# A nanobody against an actinomycete cupin

A loop tryptophan was the landmark of this site, standing beside a hollow lined with aromatic, acidic and histidine side chains. It belonged to a quercetin dioxygenase-like cupin family protein from Actinomycetes, possibly represented here by a single domain. All structures and binding effects below were computed and would need testing in the laboratory.

Target sequence: MPEIPKLTHVVIDTVETSDIAPGIVRRGLPGGALAARAFDFAPGTTWPEPDHHATDELIYVAEGELLDNGQTFPAGSFLHYHPGSVHQPGTRTGTRILVFSLPHPTPAT

Starting nanobody: QVQLVETGGGLVQAGGSLRLSCAASGNILRKYAMGWFRQAPGKQRELVAAITKRGTPNYADSVKGRFTISRDNTKGSVYLQMNSLKPEDTAVYYCAAITISLSEPLERYWGRGTQVTVSS

The two are predicted to dock like this:
Amino acid sequence: MPEIPKLTHVVIDTVETSDIAPGIVRRGLPGGALAARAFDFAPGTTWPEPDHHATDELIYVAEGELLDNGQTFPAGSFLHYHPGSVHQPGTRTGTRILVFSLPHPTPAT
Amino acid sequence: QVQLVETGGGLVQAGGSLRLSCAASGNILRKYAMGWFRQAPGKQRELVAAITKRGTPNYADSVKGRFTISRDNTKGSVYLQMNSLKPEDTAVYYCAAITISLSEPLERYWGRGTQVTVSS
């Protein structure tokens, strides 16, 4: 029996979406021990309310731009939101972001 | 346990109005954002209106100005007022409770749905 590759490959555009809010869709991605997901924001959308999180949240801006906390982050930006941060990301022209976090919260020290 | 029960669907002529109600069990409205989805035959289920825990509504472009979502935390209910209905609004409408978080796992719960049919 041939060795099964220890690789999981998905093309993000083919992953089933879940609507989070009008104009915002989520795709769950394989991440093993990490939680990984993609969010697509249509032009002119903003996360529906401030997002509070107890753990580290890593965001990569894959396409377009992300508006957050009065700043604009272009594609290629890598953002580390520290535990206890509050933010409400949006976009003017549309964006795809990748979000990575641990599956269970770790208290800040 | 999460329980969501929709009522208020029916048959209406184009230009008419309907009001959908969703009774939610326990502390659902305190823990989750609430939304109305619809699914027309042969189409994917789409979100048409959502309301955050704090009461901020958001709408799909196709229903803006015609539909109004609201919540009554004391009664544990969510409503969708649908005005100026069009034949393309014909669908099964589902109440949903959903986690709105960038970092937390997605939790989403559905009601059984209520049929809305808009005749021309």
């Amino acid at each position: 029996m041939p060795e099964i590759p220890k690789l999981t490959h998905v093309v993000i555009d083919t992953v089933e979406t879940s609507d989070i809010a009008p104009g915002i869709v989520r795709r769950g991605l394989p991440g093993g021990a990490l939680a990984a997901r993609a969010f697509d924001f249509a032009p002119g959308t903003t996360w529906p309310e401030p997002d509070h999180h107890a753990t580290d949240e890593l965001i990569y801006v894959a396409e377009g731009e992300l508006l957050d906390n009065g700043q604009t982050f272009p594609a290629g930006s890598f953002l580390h939101y520290h535990p206890g941060s509050v933010h409400q990301p949006g976009t003017r022209t549309g964006t795809r972001i990748l979000v990575f976090s641990l599956p269970h919260p770790t208290p800040a020290t | 346990q999460v329980q969501l029960v929709e009522t208020g669907g029916g048959l209406v002529q184009a230009g008419g109005s309907l009001r959908l109600s969703c009774a939610a069990s326990g502390n659902i409205l305190r823990k989750y954002a609430m939304g109305w989805f619809r699914q027309a035959p042969g189409k994917q289920r789409e979100l048409v209106a959502a309301i955050t825990k704090r009461g901020t509504p958001n709408y799909a472009d196709s229903v803006k100005g015609r539909f109004t979502i609201s919540r009554d935390n004391t009664k544990g209910s969510v409503y969708l007022q649908m005005n100026s209905l069009k034949p393309e609004d014909t669908a099964v409408y589902y109440c949903a409770a959903i986690t709105i978080s960038l970092s937390e796992p997605l939790e989403r719960y559905w009601g059984r749905g209520t049929q809305v049919t808009v005749s021309s």

Numbering ran sequentially along each chain, without an antibody scheme. The nanobody's CDR3 reached past that tryptophan, target W47, into the hollow, while its CDR2 and framework lay against target D19 to P22, P48 and E49. A script chose the mutations, and each candidate was compared with the template, the best design up to that point.

## R to S at position 54, S to R at position 103

In CDR2, R54 grazed target E49 and H52. In CDR3, S103 hydrogen-bonded to target E57 and, through the backbone, to target R37 and S101. The pair was predicted to be severely damaging, and no reliable complex emerged. Arginine may have been too long for a spot so near target R37.

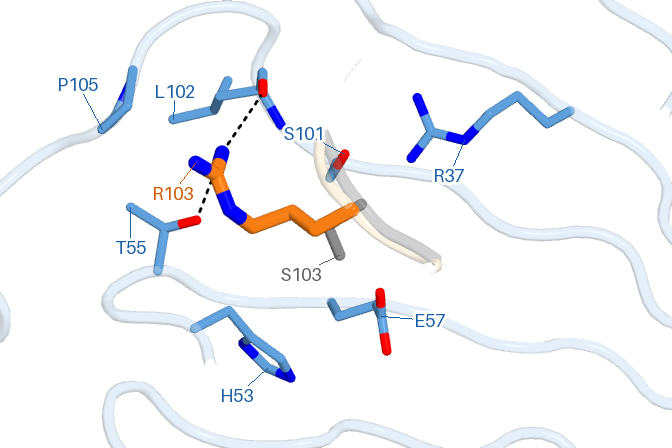
S to R at position 103 near target R37, H53, E57 and S101, with the old side chain gray, the new one orange and target residues blue. Each close-up shows one of several predicted models, with close polar atoms joined by dashes; some don't hold up in repeat predictions, and the text doesn't count them.

## I to L at position 100, S to P at position 101

Binder I100 rested against target I20, W47 and P48, while binder S101 skimmed target F39, W47 and D51. Changing both was predicted to be highly damaging, leaving the pose uncertain. Proline removes a backbone NH and restricts the chain, which could have distorted CDR3.

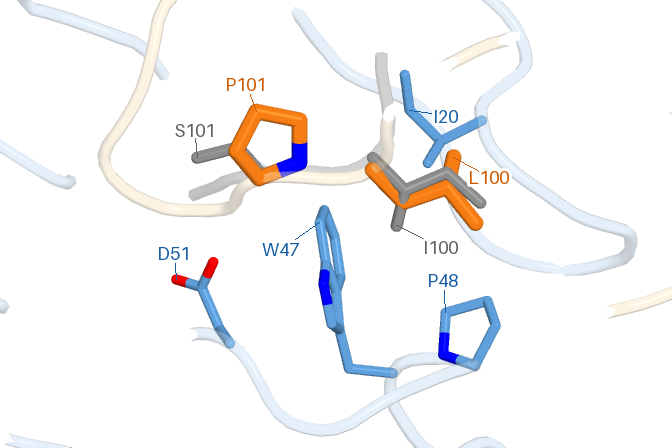
I to L at position 100 and S to P at position 101, beside target I20, W47, P48 and D51.

## N to W at position 58, L to Q at position 106

Binder N58 lay against target P22, and binder L106 against target R26. These mutations were predicted to be very damaging, with no dependable placement of the nanobody. Either tryptophan's bulk or the loss of leucine's nonpolar contact could have been responsible.

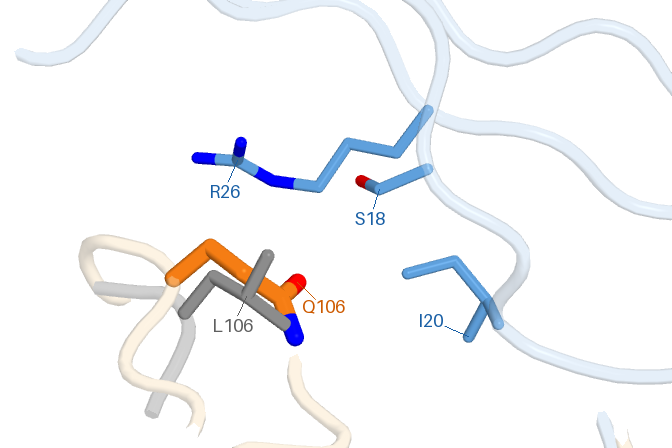
L to Q at position 106, with target S18, I20 and R26.

## I to G at position 100, S to N at position 101

This candidate altered binder I100, on the target's I20, W47 and P48 patch, and its lightly engaged neighbor S101. It was predicted to be severely damaging and yielded no trustworthy pose. Glycine probably left the patch uncovered and loosened the loop, although asparagine may have contributed.

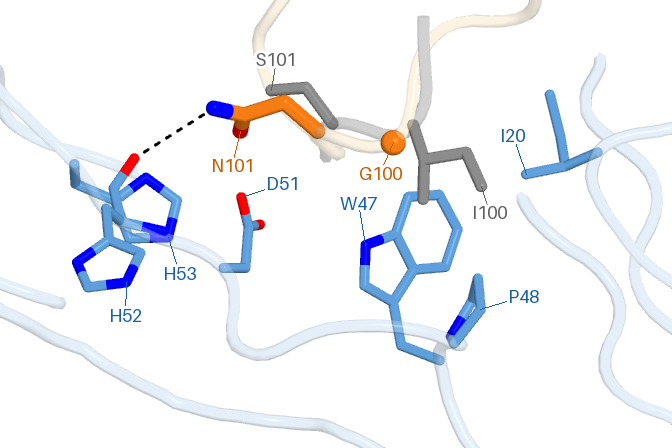
I to G at position 100 and S to N at position 101, near target I20, W47, P48 and D51.

## N to S at position 58, R to E at position 108

Binder N58 contacted target P22, and R108, late in CDR3, leaned on target S18. The combination was predicted to be advantageous and became the template. Binder S58 kept the proline contact, while E108 only brushed target S18. These contacts did not explain the gain.

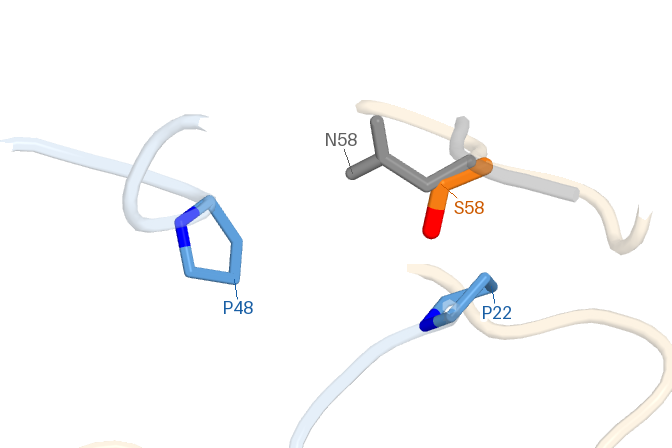
N to S at position 58, next to target P22 and P48.

## A to T at position 50, I to L at position 100

In CDR2, A50 hardly reached target P22, while binder I100 still covered target I20, W47 and P48. This pair was predicted to be strongly advantageous, and both mutations were carried forward.

Binder T50 now packed against target P22, and L100 held target W47 and P48 while releasing I20. Binder T52 traded its contact with target P48 for a hydrogen bond to E49, and binder L102 lost a backbone hydrogen bond to target D51. Threonine plausibly filled a gap, and leucine, branching farther from the backbone, may have suited the tryptophan better. The result also cast suspicion on proline in the earlier candidate containing L100.

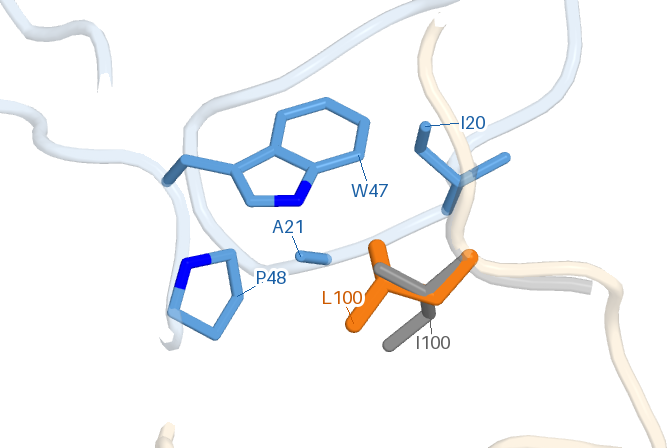
I to L at position 100, among target I20, A21, W47 and P48.

## T to R at position 56, L to W at position 100

Binder T56 sat at the fringe of target P48 and E49, and L100 lay on target W47 and P48. The exchange was predicted to be very damaging, and no convincing complex formed. An indole may have been too large for the space leucine occupied.

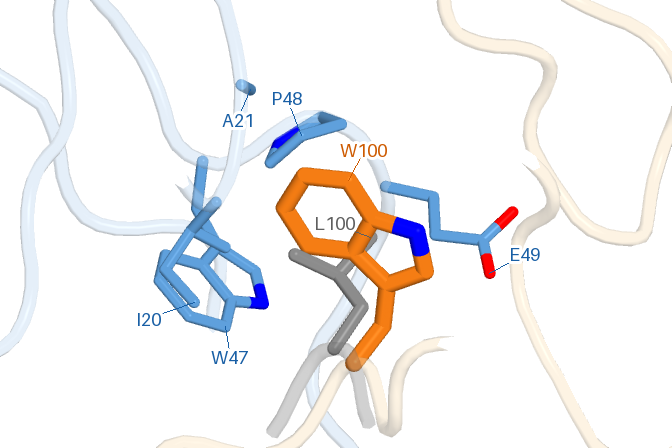
L to W at position 100, with target I20, W47, P48 and E49.

## T to K at position 52, L to R at position 102

Binder T52 hydrogen-bonded to target E49. Binder L102 sat in the hollow among target F39, W47, D51 and P89, with a backbone hydrogen bond to R37. Introducing the two basic residues was predicted to be highly damaging, and the binding mode was unresolved. Nearby acids apparently could not compensate for losing a short hydrogen-bonding side chain, burying a charge among rings, or both.

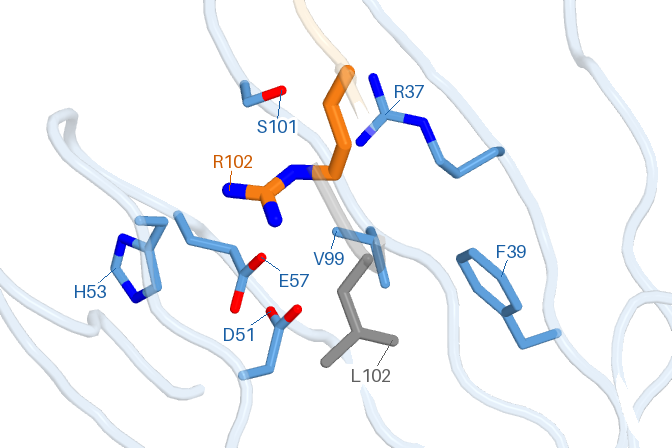
L to R at position 102, overlaid on the template's pose near target R37, F39, D51 and E57.

## Y to F at position 59, S to D at position 103

Binder Y59 grazed target P22, and S103 made backbone hydrogen bonds to target R37 and S101. These mutations were predicted to be tolerated, with little net change, so the template stayed. Binder F59 remained peripheral. D103 kept the bond to target R37, lost that to S101 and gained one to H53, which perhaps offset repulsion from target D51 and E57.

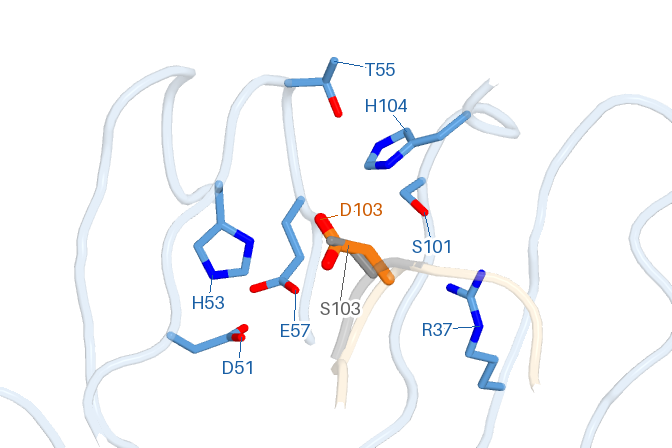
S to D at position 103, surrounded by target R37, D51, H53, E57 and S101.

## S to L at position 58, E to L at position 104

Binder S58 touched target P22, and binder E104 touched target H104. The two leucines were predicted to be tolerated, without improving on the template, and were not kept.

Binder L58 reached target P22 and P48, whereas L104 found no stable partner. Binder T52 and T56 gained packing on target P48 and E49, respectively, but T50 left target P22 and S103 lost its backbone bond to target S101. Gains and losses seemed to cancel.

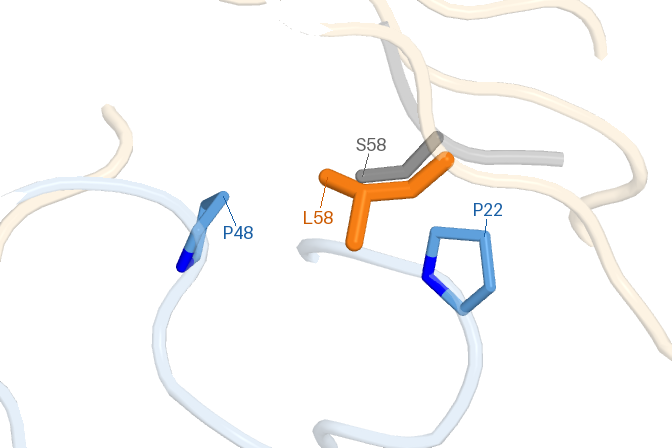
S to L at position 58, beside target P22 and P48.

## K to Y at position 31, L to F at position 100

K31, in CDR1, had no persistent target contact, while binder L100 lay against target W47 and P48. The result was predicted to be severely damaging, with no credible pose. As with tryptophan, a rigid ring at position 100 seemed the likelier culprit.

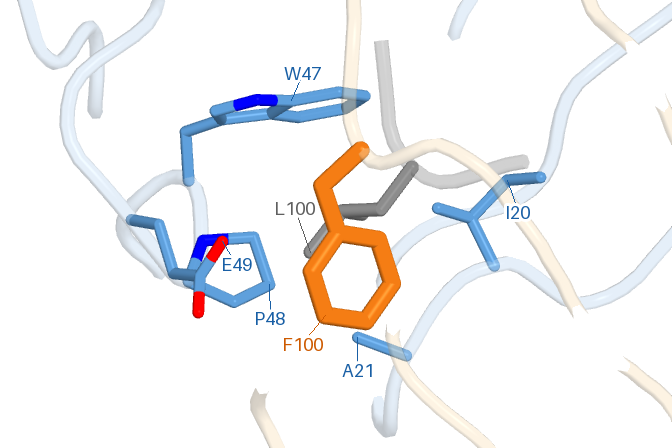
L to F at position 100, near target I20, W47, P48 and E49.

## S to N at position 58, L to I at position 100

This candidate restored two starting residues, replacing binder S58 on target P22 and L100 on target W47 and P48. The reversion was predicted to be damaging. Binder N58 still met target P22, I100 regained target I20, and L102 recovered its backbone bond to target D51, but T50 lost its packing on P22. The comparison supported serine and leucine together, without separating their contributions.

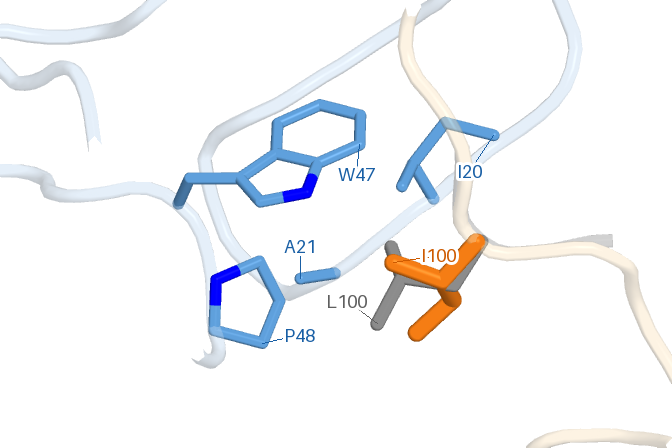
L to I at position 100, with target I20, A21, W47 and P48.

## A to S at position 33, S to I at position 103

A33, in CDR1, made no steady contact, while binder S103 was held by backbone bonds to target R37 and S101. The pair was predicted to be advantageous and became the template.

Binder S33 also lacked a steady contact. I103 kept the bond to target R37 and lost that to S101, but now packed against target H53, E57 and S101. Filling this polar-lined space probably helped, although an indirect effect of S33 remained possible.

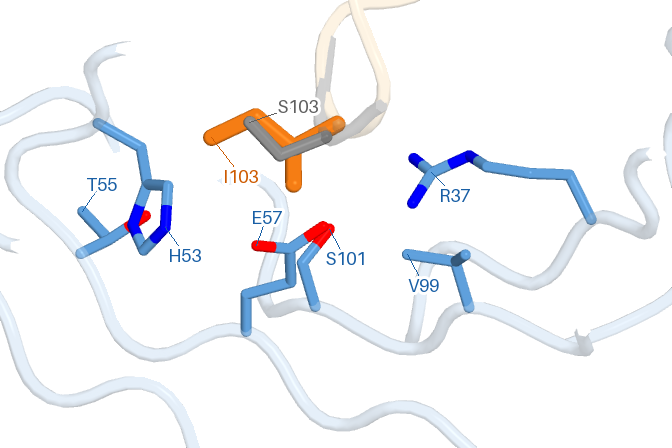
S to I at position 103, among target R37, H53, E57 and S101.

## L to F at position 102, L to G at position 106

Binder L102 bonded through the backbone to target R37 and nestled among F39, W47, D51, E57 and P89. Binder L106 covered target R26. Replacing both was predicted to be very damaging.

Binder F102 additionally reached target F41, H87 and V99 but lost the R37 bond, and G106 only grazed target R26 and R37. New backbone bonds, from binder T99 to target R26 and binder E104 to target R37, suggested that the loop had shifted. Crowding in the hollow or the missing leucine at 106 could have outweighed them.

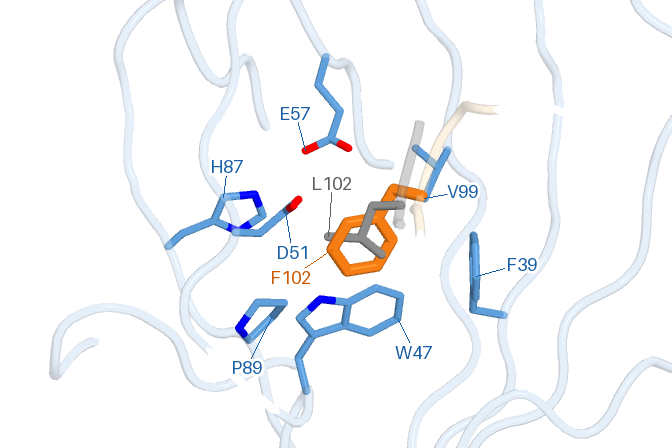
L to F at position 102, among target F39, W47, H87, P89 and V99.

## T to P at position 50, E to L at position 104

Binder T50 packed against target P22, and E104 now lightly touched target R26. This candidate was predicted to be highly damaging. Both replacements kept those contacts, but framework L47 lost its hold on target D19. Since L104 had appeared in a tolerated pair, proline disturbing the binder's strand was the more plausible cause.

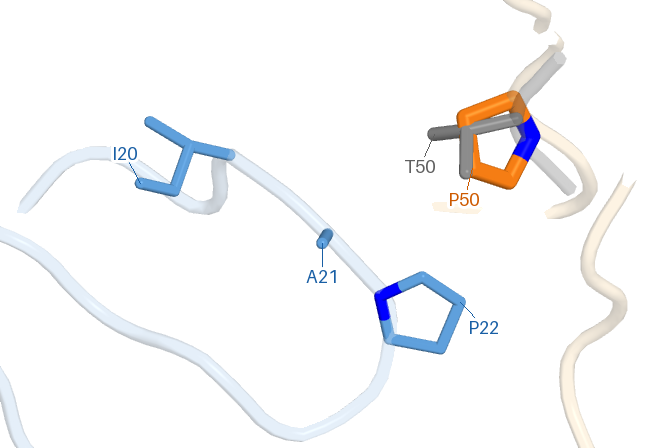
T to P at position 50, opposite target I20, A21 and P22.

## Y to V at position 59, L to Y at position 102

Binder Y59 just reached target P22, and L102 filled the hollow by target F39 and W47. The mutations were predicted to be severely damaging. Binder V59 stayed marginal. Y102 kept the backbone bond to target R37 and reached H87 and V99, but both it and binder I103 lost contact with target E57. Again, a ring may have overfilled the hollow, though losing Y59 could also have mattered.

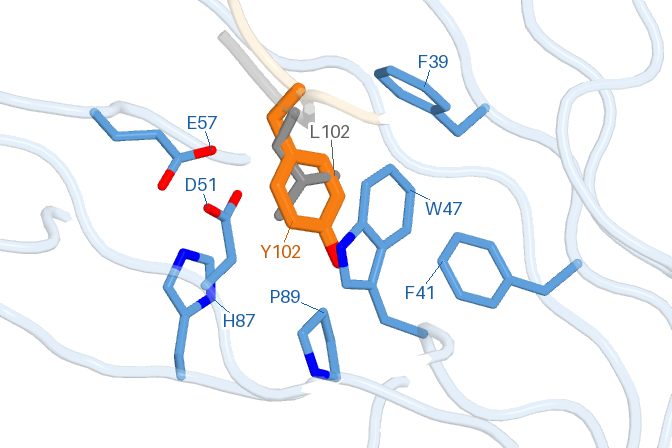
L to Y at position 102, with target F39, W47, E57, H87 and P89.

## L to D at position 100, L to V at position 102

These binder leucines both touched target W47, with L100 also on P48 and L102 in the hollow. Their replacement was predicted to be very damaging, and the nanobody could not be placed reliably. Aspartate probably suited the nonpolar patch poorly, particularly near target E49, and valine may have been too short.

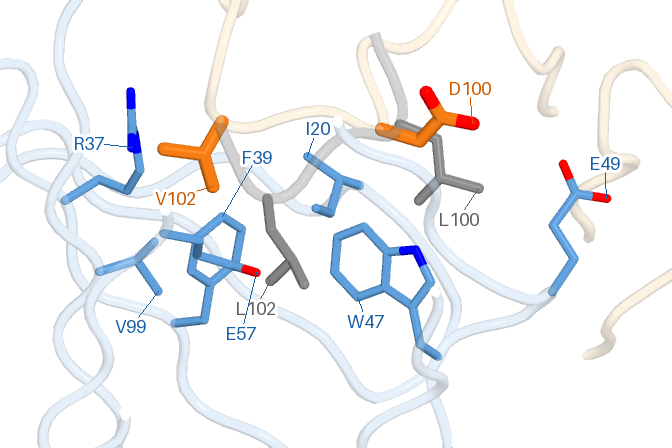
L to D at position 100 and L to V at position 102, overlaid on the template's pose near target F39, W47 and E49.

## T to D at position 52, L to Y at position 106

Binder T52 hydrogen-bonded to target E49, and L106 rested on target R26. This pairing was predicted to be highly damaging, with no well-defined complex. Aspartate would have faced a like charge at target E49, and tyrosine may have been too bulky.

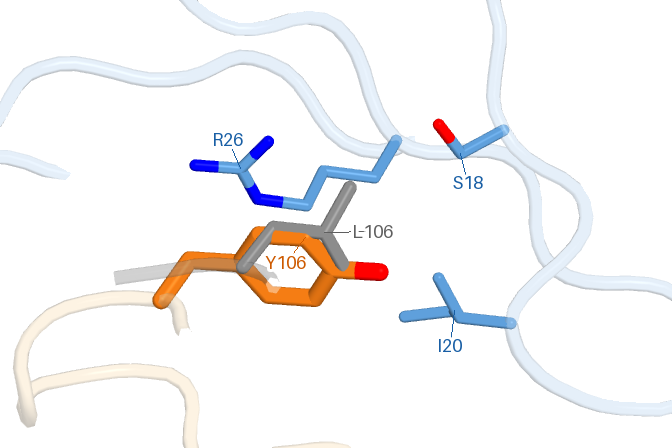
L to Y at position 106, beside target S18, I20 and R26.

## The resulting design

The best design was the template that acquired S33 and I103, and it also carried T50, S58, L100 and E108. It was predicted to be strongly advantageous relative to the start, with a confidently modelled interface.

Final sequence: QVQLVETGGGLVQAGGSLRLSCAASGNILRKYSMGWFRQAPGKQRELVATITKRGTPSYADSVKGRFTISRDNTKGSVYLQMNSLKPEDTAVYYCAAITLSLIEPLEEYWGRGTQVTVSS

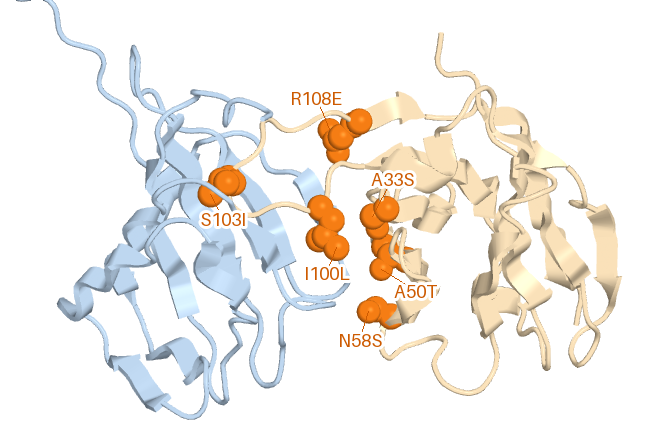
The whole final complex, with the target pale blue, the binder pale orange and side chains differing from the start as orange spheres.

## What the predictions favored

The predictions favored medium-sized aliphatic side chains in CDR3: leucine at 100 on target W47 and P48, leucine at 102 in the hollow by target F39 and P89, and isoleucine at 103 against target H53 and E57. Backbone bonds from binder 102 and 103 to target R37 anchored this segment, flanked by binder I98 on target I20 and L106 on target R26.

Around that core, they favored small polar residues, with binder T50 and S58 at target P22 and T52 hydrogen-bonding to target E49. Framework F37 and L47 covered target D19, and binder E108 hydrogen-bonded to target S18 in the final model.

The changes to avoid, all inferred from paired mutations, were aromatic or charged residues at binder positions 100 and 102, glycine at 100, a charge at 52, arginine at 103, proline at 50 or 101, and replacement of L106. A close fit with the backbone anchoring preserved appeared to matter more than touching additional target residues.